The target is desulfoferrodoxin from Eubacteriales.

Target sequence: MKFYQCEHCGNLAVKLTDSGVPMVCCGAPMTEVIPGTRDAAVEKHVPILHQNGMDILIEVGQISHPMSPEHRILWIVLETNLGFHVHYLTAGDSPSTTFRLDKYESIRGVYAACNLHGIWESVL

Starting nanobody, numbered sequentially: QVQLVESGGGLVQPGGSLRLSCAASGFSLSGVFLNAAGWFRQAPGQGLEAVAAISSSGRSTYYADSVKGRFTISRDNSKNTLYLQMNSLRAEDTAVYYCAAAGSVRAFENGEIDYWGQGTLVTVSS

In silico complex, binder last:
């Protein structure tokens, strides 16, 4: 999954169908956002996936991320071969979500967004 | 948390040059959801004026008409630091200069600022 952002207005988008043509927002091509994959500081952003059969638990990160109004995880995305799921979080929530896979559904990616530190991806 | 710390203010003669720096911590200037950083200024007895802004990628910039051609905004992502190069300084450039960060360049231009620095005084005087 590729994320694109307009730095002028702040729109964040993904392509459901990718034609290879750049998306334009506010008069310029949108910039691809490259997710982080390695935690470098005390604060952990890389999502941790726990699987028990079809049941999925995602926690952000190895040490629970802050969830204050000023500094929080905005959402968690689970990408599969059948689609993707976006789970929005609000201040005070646990930085986690659960999901149940359908038959023949397999995980392709796990992403989390921090309002201060950007988008992060699990190394699967 | 987020901190913006300005430096480089001082007294300078008209026609002179000065370089302001803003060290950012608690977020990355090359980050995603704080996509704009830049400078406001406030002259004595005046309101805040947006001076210059730059996007996280550096590809989008804004300058107030009063400073175009004289001021240059830039950033060094390896040092997480924002700069304002001020050339051909005039008495009307005398102000407290504030580093600021916003969600987008549009938000910055509209004064919708998420984080402010403490300010650094620039005085242009003979």
């Amino acid at each position: 999954m590729k994320f694109y952002q307009c730095e002028h207005c702040g729109n964040l988008a993904v392509k459901l169908t990718d034609s290879g043509v750049p998306m334009v927002c506010c008069g310029a091509p949108m910039t691809e956002v490259i997710p982080g994959t390695r935690d470098a500081a005390v604060e952990k952003h890389v999502p941790i996936l726990h699987q028990n059969g079809m049941d999925i638990l995602i926690e952000v990160g190895q040490i629970s991320h802050p969830m204050s109004p000023e500094h929080r995880i905005l959402w968690i995305v689970l990408e599969t071969n059948l689609g993707f799921h976006v789970h929005y979080l609000t201040a005070g929530d646990s930085p986690s979500t659960t999901f149940r896979l359908d038959k023949y559904e397999s995980i392709r990616g796990v992403y989390a967004a921090c309002n201060l530190h950007g988008i992060w991806e699990s190394v699967l | 948390q987020v901190q913006l710390v300005e430096s480089g203010g001082g007294l300078v003669q008209p026609g002179g040059s000065l370089r302001l720096s803003c060290a950012a911590s608690g977020f990355s200037l090359s980050g995603v959801f704080l996509n704009a950083a830049g400078w406001f200024r406030q002259a004595p007895g005046q309101g805040l004026e947006a001076v210059a802004a730059i996007s996280s990628s550096g590809r989008s910039t804004y300058y107030a008409d009063s400073v175009k051609g004289r001021f240059t905004i830039s950033r060094d992502n390896s040092k997480n630091t924002l700069y304002l190069q001020m050339n051909s300084l005039r008495a009307e450039d005398t102000a407290v200069y504030y580093c600021a960060a916003a969600g987008s360049v549009r938000a910055f231009e509209n004064g919708e600022i998420d984080y402010w620095g403490q300010g650094t005084l620039v005085t242009v005087s003979s």

Nothing here is measured: all structures and effects on binding are computed predictions.

The complex between the target and the S104N variant is predicted to be less tight than with the starting design, the first reference. In CDR3, Ser104 hydrogen-bonds to the backbone of target His8 and rests against Cys9. With asparagine, no reliable pose emerges; the larger side chain may not fit.

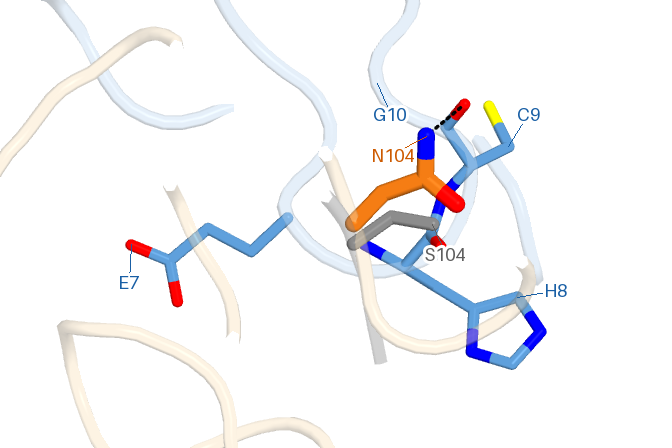
S104N beside target His8 and Cys9, with the old side chain gray, the new one orange and target residues blue. Each close-up shows one of several predicted models, with close polar atoms joined by dashes; some don't hold up in repeat predictions, and the text doesn't count them.

Following F33Y, the target is expected to be bound worse than by the reference. Phe33 of CDR1 nestles among target Leu12, Leu74, Ala113, Cys114, Asn115, Gly118 and Ile119. The variant cannot be placed with confidence, perhaps because this largely nonpolar patch accommodates an added hydroxyl poorly.

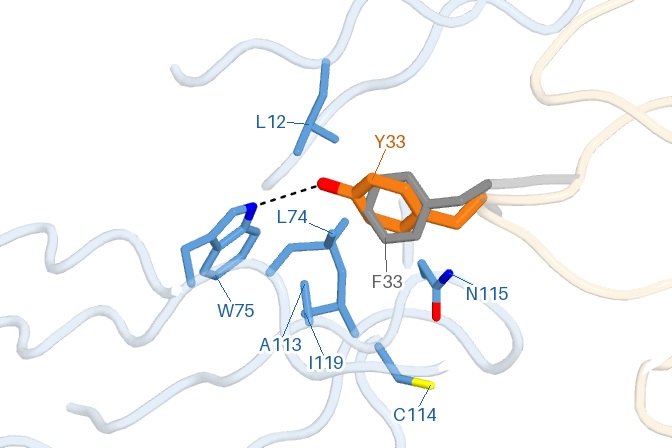
F33Y with target Leu12, Leu74, Trp75 and Ile119.

V32N+F33H, when placed in the reference, shifts predicted binding unfavorably. Binder Val32 lies against target Val33 and Gly118, extending the contact made by its neighbor Phe33. Both replacements are more polar, and the pose becomes uncertain. Lost hydrophobic packing is plausible, though neither mutation can be singled out.

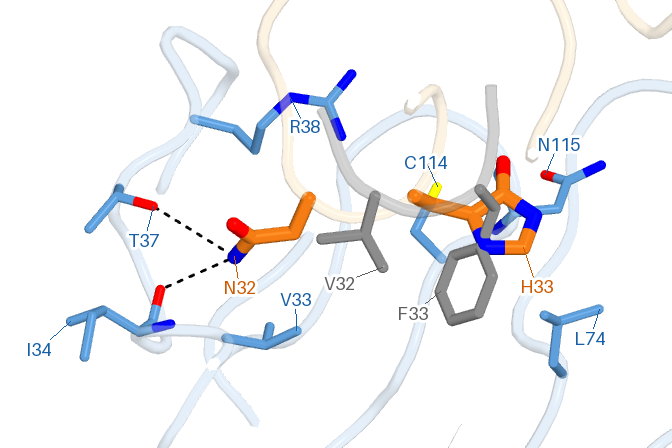
V32N+F33H with target Val33, Leu74, Cys114 and Asn115.

The S104G variant, modelled with the target, is seemingly no different as a binder. Glycine gives up the hydrogen bond to target His8 and only grazes Glu7 and His8, while binder Ser60 gains contact with His8. The hydroxyl at 104 thus looks dispensable. The reference keeps serine.

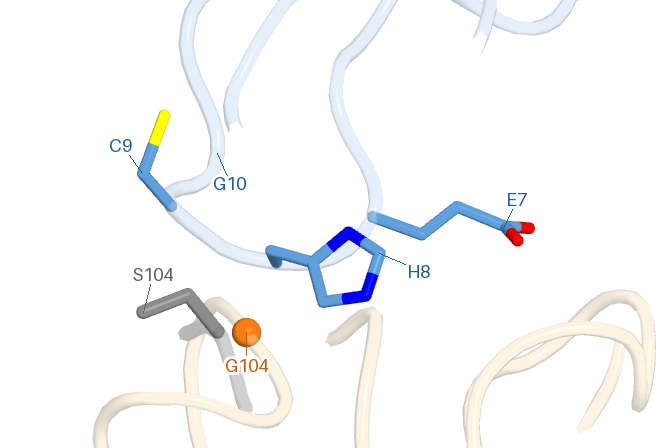
S104G beside target Glu7, His8, Cys9 and Gly10.

With N110R, the binder's predicted hold on the target tightens. Neither residue at this CDR3 position makes a lasting target contact, so there is no direct explanation. Elsewhere, binder Phe33 trades target Leu74 for packing and a backbone hydrogen bond with Gln5, and binder Arg106 reaches target Cys26. This variant becomes the reference.

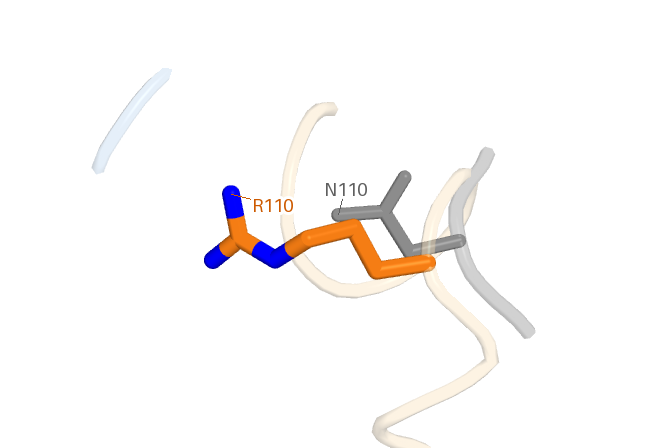
N110R, with no target residue near enough to draw.

The complex between the target and the S57R variant is computed to be tighter than the reference complex. In CDR2, Ser57's hydrogen bonds to target Glu7 give way to arginine packing against it, and a positive charge probably suits that acidic neighbor. The backbones of binder Val32 and Arg59 now bond to target Gln5 and Glu7, respectively, while binder Phe33 returns from Gln5 to Leu74. S57R is carried forward.

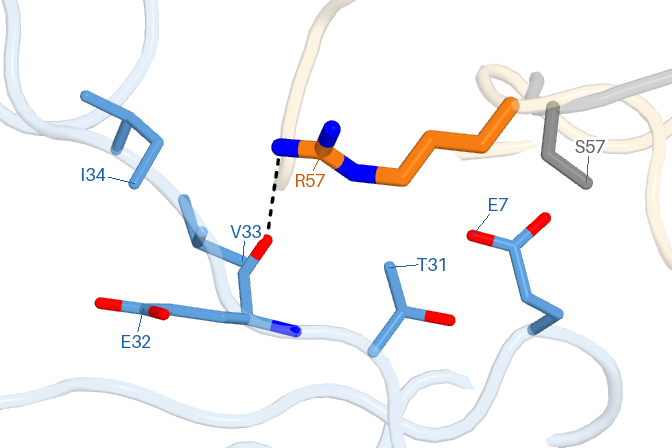
S57R with target Glu7, Thr31 and Glu32.

Following F33D+S60I, the target is predicted to be bound far worse than by the reference. Binder Phe33 covers the nonpolar patch and Ser60, in CDR2, touches target Glu7 and His8; the variant has no dependable pose. Burying a carboxylate in place of the ring is probably costly, but Ile60 may also contribute.

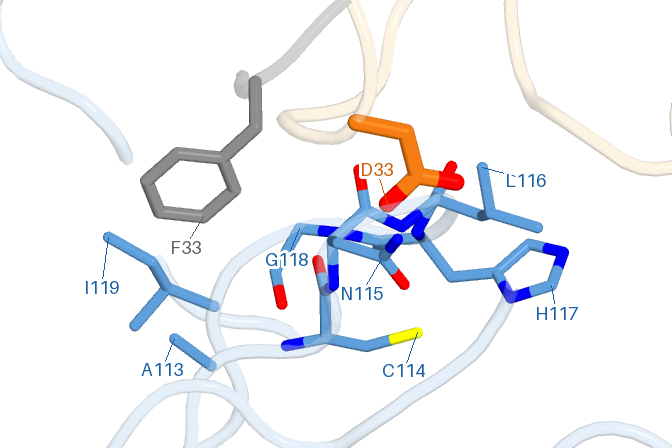
F33D laid onto the reference pose, with target Ala113 through Ile119.

R59G+E109W, introduced into the reference, shifts computed binding very unfavorably. Arg59 of CDR2 packs against target Glu7 and bonds to it through the backbone, while Glu109 of CDR3 brushes target His8. Neither replacement keeps a steady contact, and binder Ser60 loses both target residues, although binder Asn35 and Ser56 pick up Glu7. Either mutation could be responsible.

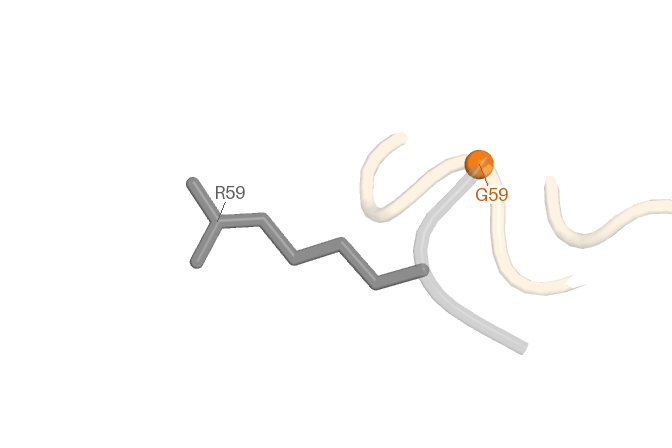
R59G with the earlier binder laid onto the new pose and no target residue close enough to draw.

The V105A variant, modelled with the target, appears to be a much weaker binder. Val105 of CDR3 pairs backbone to backbone with target His8 and also packs against it. Alanine yields no trustworthy pose, suggesting that the branched side chain helps hold this pairing in place.

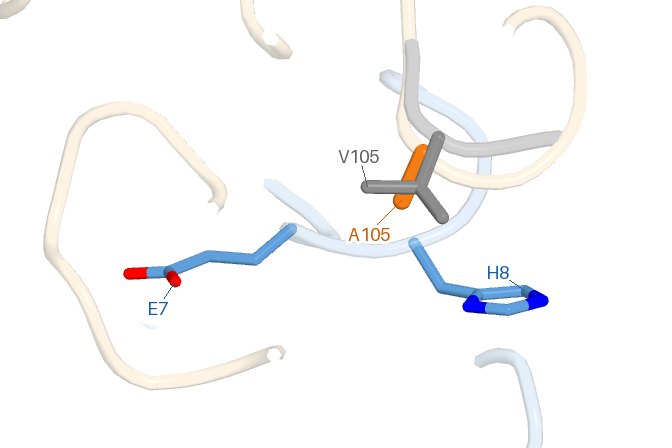
V105A beside target Glu7 and His8.

With R57T, the binder's modelled hold loosens sharply. Threonine keeps the packing against target Glu7, adds hydrogen bonds to it and touches Thr31. However, binder Arg59 loses Glu7, and binder Val32 loses its bond to target Gln5. Extra local hydrogen bonds apparently cannot replace arginine's charge and reach.

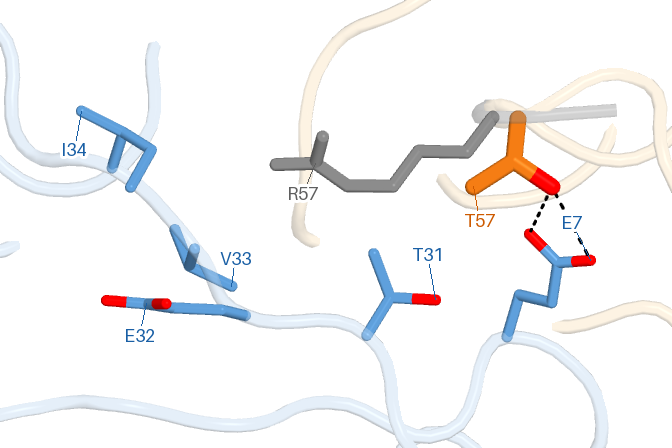
R57T with target Glu7, Thr31 and Val33.

The complex between the target and the R57Y variant is predicted to be less tight than the reference complex. Where arginine contacts only target Glu7, tyrosine lies against Glu7 and Thr31 and adds a backbone hydrogen bond to Glu7. Its bulk may partly stand in for arginine, but it supplies no positive charge.

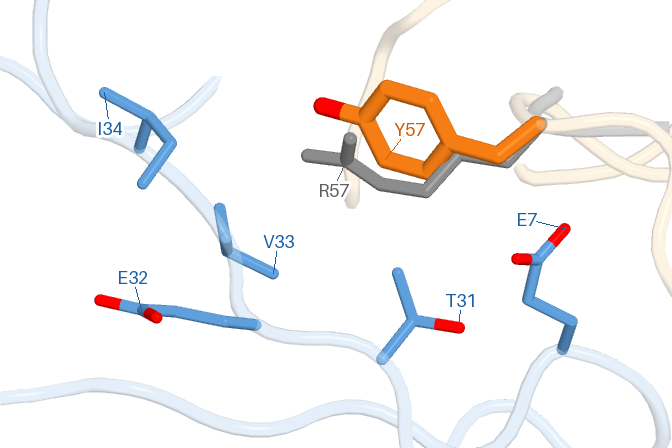
R57Y with target Glu7, Thr31 and Ile34.

Following S30G+R59G, the target is expected to be bound better than by the reference. Position 30 in CDR1 has no stable contact before or after. Binder Gly59 loses the packing against target Glu7 but keeps the backbone hydrogen bond. Binder Ser28 gains a backbone pairing with target Leu116, and binder Arg57 gains hydrogen bonds to target Gln5 and Thr31. The glycines may let the loops settle differently, though neither is tested alone, and R59G fares very differently alongside E109W. Both mutations enter the reference.

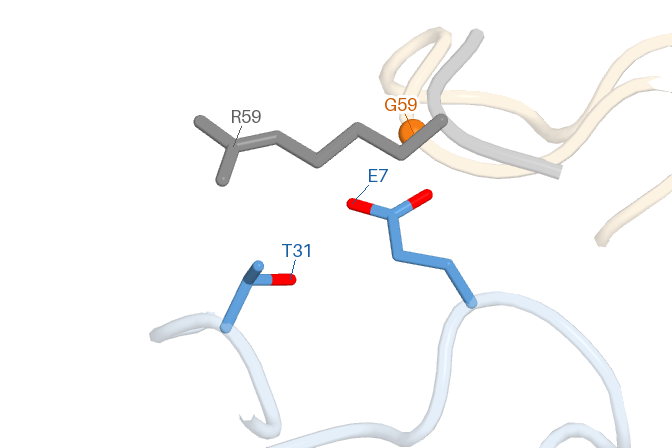
R59G beside target Glu7 and Thr31.

S28R+G111L, when placed in the reference, shifts predicted binding strongly for the worse. In CDR1, Arg28 loses serine's backbone pairing with target Leu116 and only skims Leu116 and His117. Position 111 in CDR3 has no persistent contact either way. The lost pairing may matter, as may leucine's effect on loop shape.

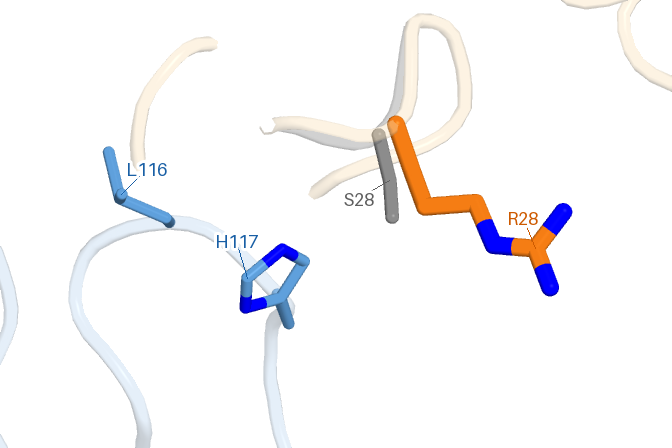
S28R beside target Leu116 and His117.

The G58R variant, modelled in the complex, seems a far weaker binder. Gly58 of CDR2 scarcely meets target Glu7, whereas arginine adds packing and a backbone hydrogen bond there. Across the interface, though, binder Phe27 and Ser28 lose target Leu116, and binder Val32 loses target Gln5. The local gain may come at the expense of CDR1's fit.

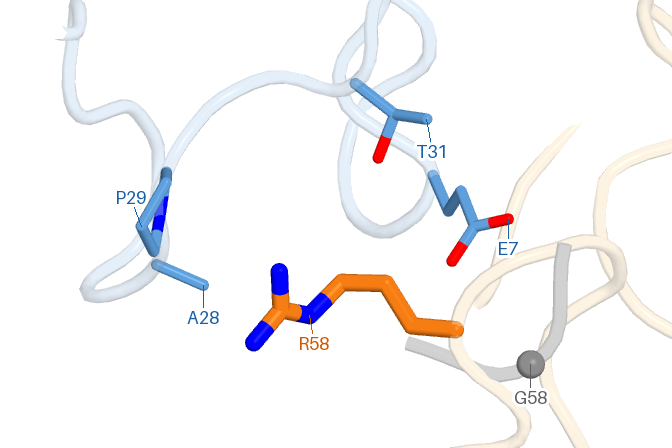
G58R with target Glu7, Ala28, Pro29 and Thr31.

With S55D+R57G, the binder's computed hold loosens greatly. In the reference, Ser55 of CDR2 hydrogen-bonds to target Glu7, while Arg57 forms a salt bridge with that glutamate and bonds to target Gln5 and Thr31. The variant finds no convincing pose. Adding an acid near Glu7 while removing its positive partner could cause repulsion.

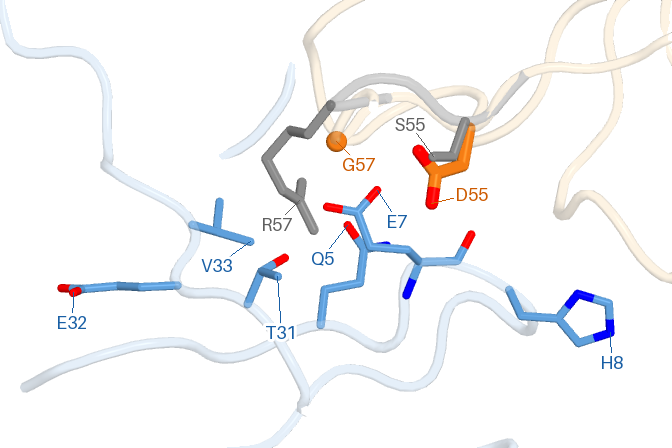
S55D+R57G laid onto the reference pose, with target Gln5, Glu7, His8 and Thr31.

The complex between the target and the R57G variant is predicted to be far less tight than the reference complex. Glycine has no side chain to span target Gln5, Glu7 and Thr31, and the pose is again unresolved. Losing arginine alone is therefore enough for a large setback, leaving the effect of S55D unknown.

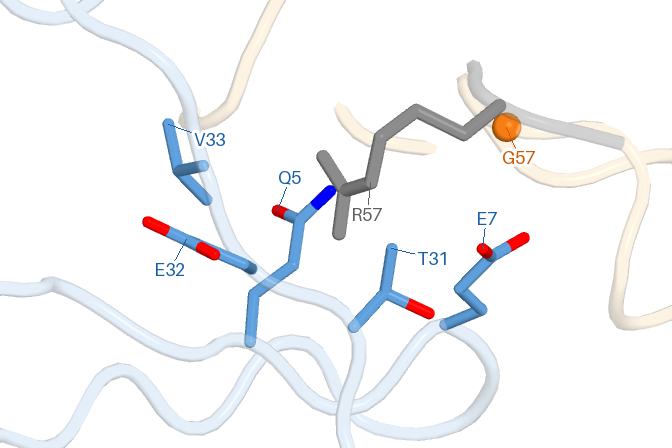
R57G with target Gln5, Glu7 and Thr31.

The best design overall is S30G+S57R+R59G+N110R. It is predicted to bind far better than the starting nanobody, with a confidently modelled interface.

Final sequence: QVQLVESGGGLVQPGGSLRLSCAASGFSLGGVFLNAAGWFRQAPGQGLEAVAAISSRGGSTYYADSVKGRFTISRDNSKNTLYLQMNSLRAEDTAVYYCAAAGSVRAFERGEIDYWGQGTLVTVSS

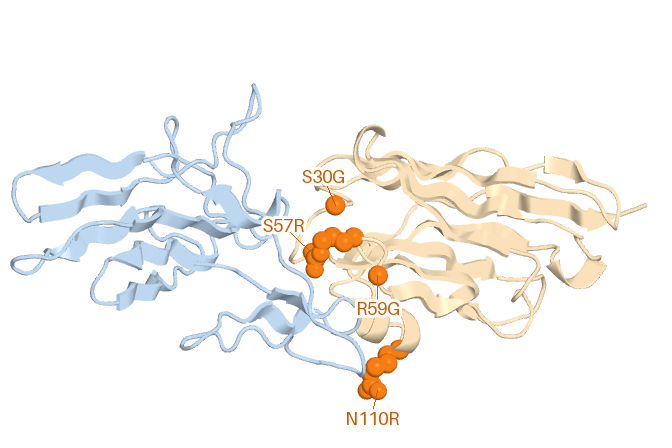
The final complex, with the target pale blue, the binder pale orange and side chains that differ from the start as orange spheres.

The predictions favor a binder that engages two areas together. At the nonpolar patch around target Leu12, Leu74 and Ile119, they prefer hydrophobic Val32 and Phe33 in CDR1, with the backbone of binder Ser28 paired to nearby target Leu116. Around target Glu7 and His8, they favor a long, positive Arg57 beside a hydrogen-bonding Ser55 in CDR2. In CDR3 they favor serine or glycine at 104 and a branched Val105, whose backbone joins that of Arg106 in pairing with target His8.

Binder Arg110 and the Gly30 and Gly59 pair are also favored, for less certain reasons. The models argue against polar replacements for binder Phe33, uncharged residues at 57, trimming Val105 and arginine at 58. Added contacts with target Glu7 do not by themselves improve predicted binding, especially when CDR1 loses contacts in exchange.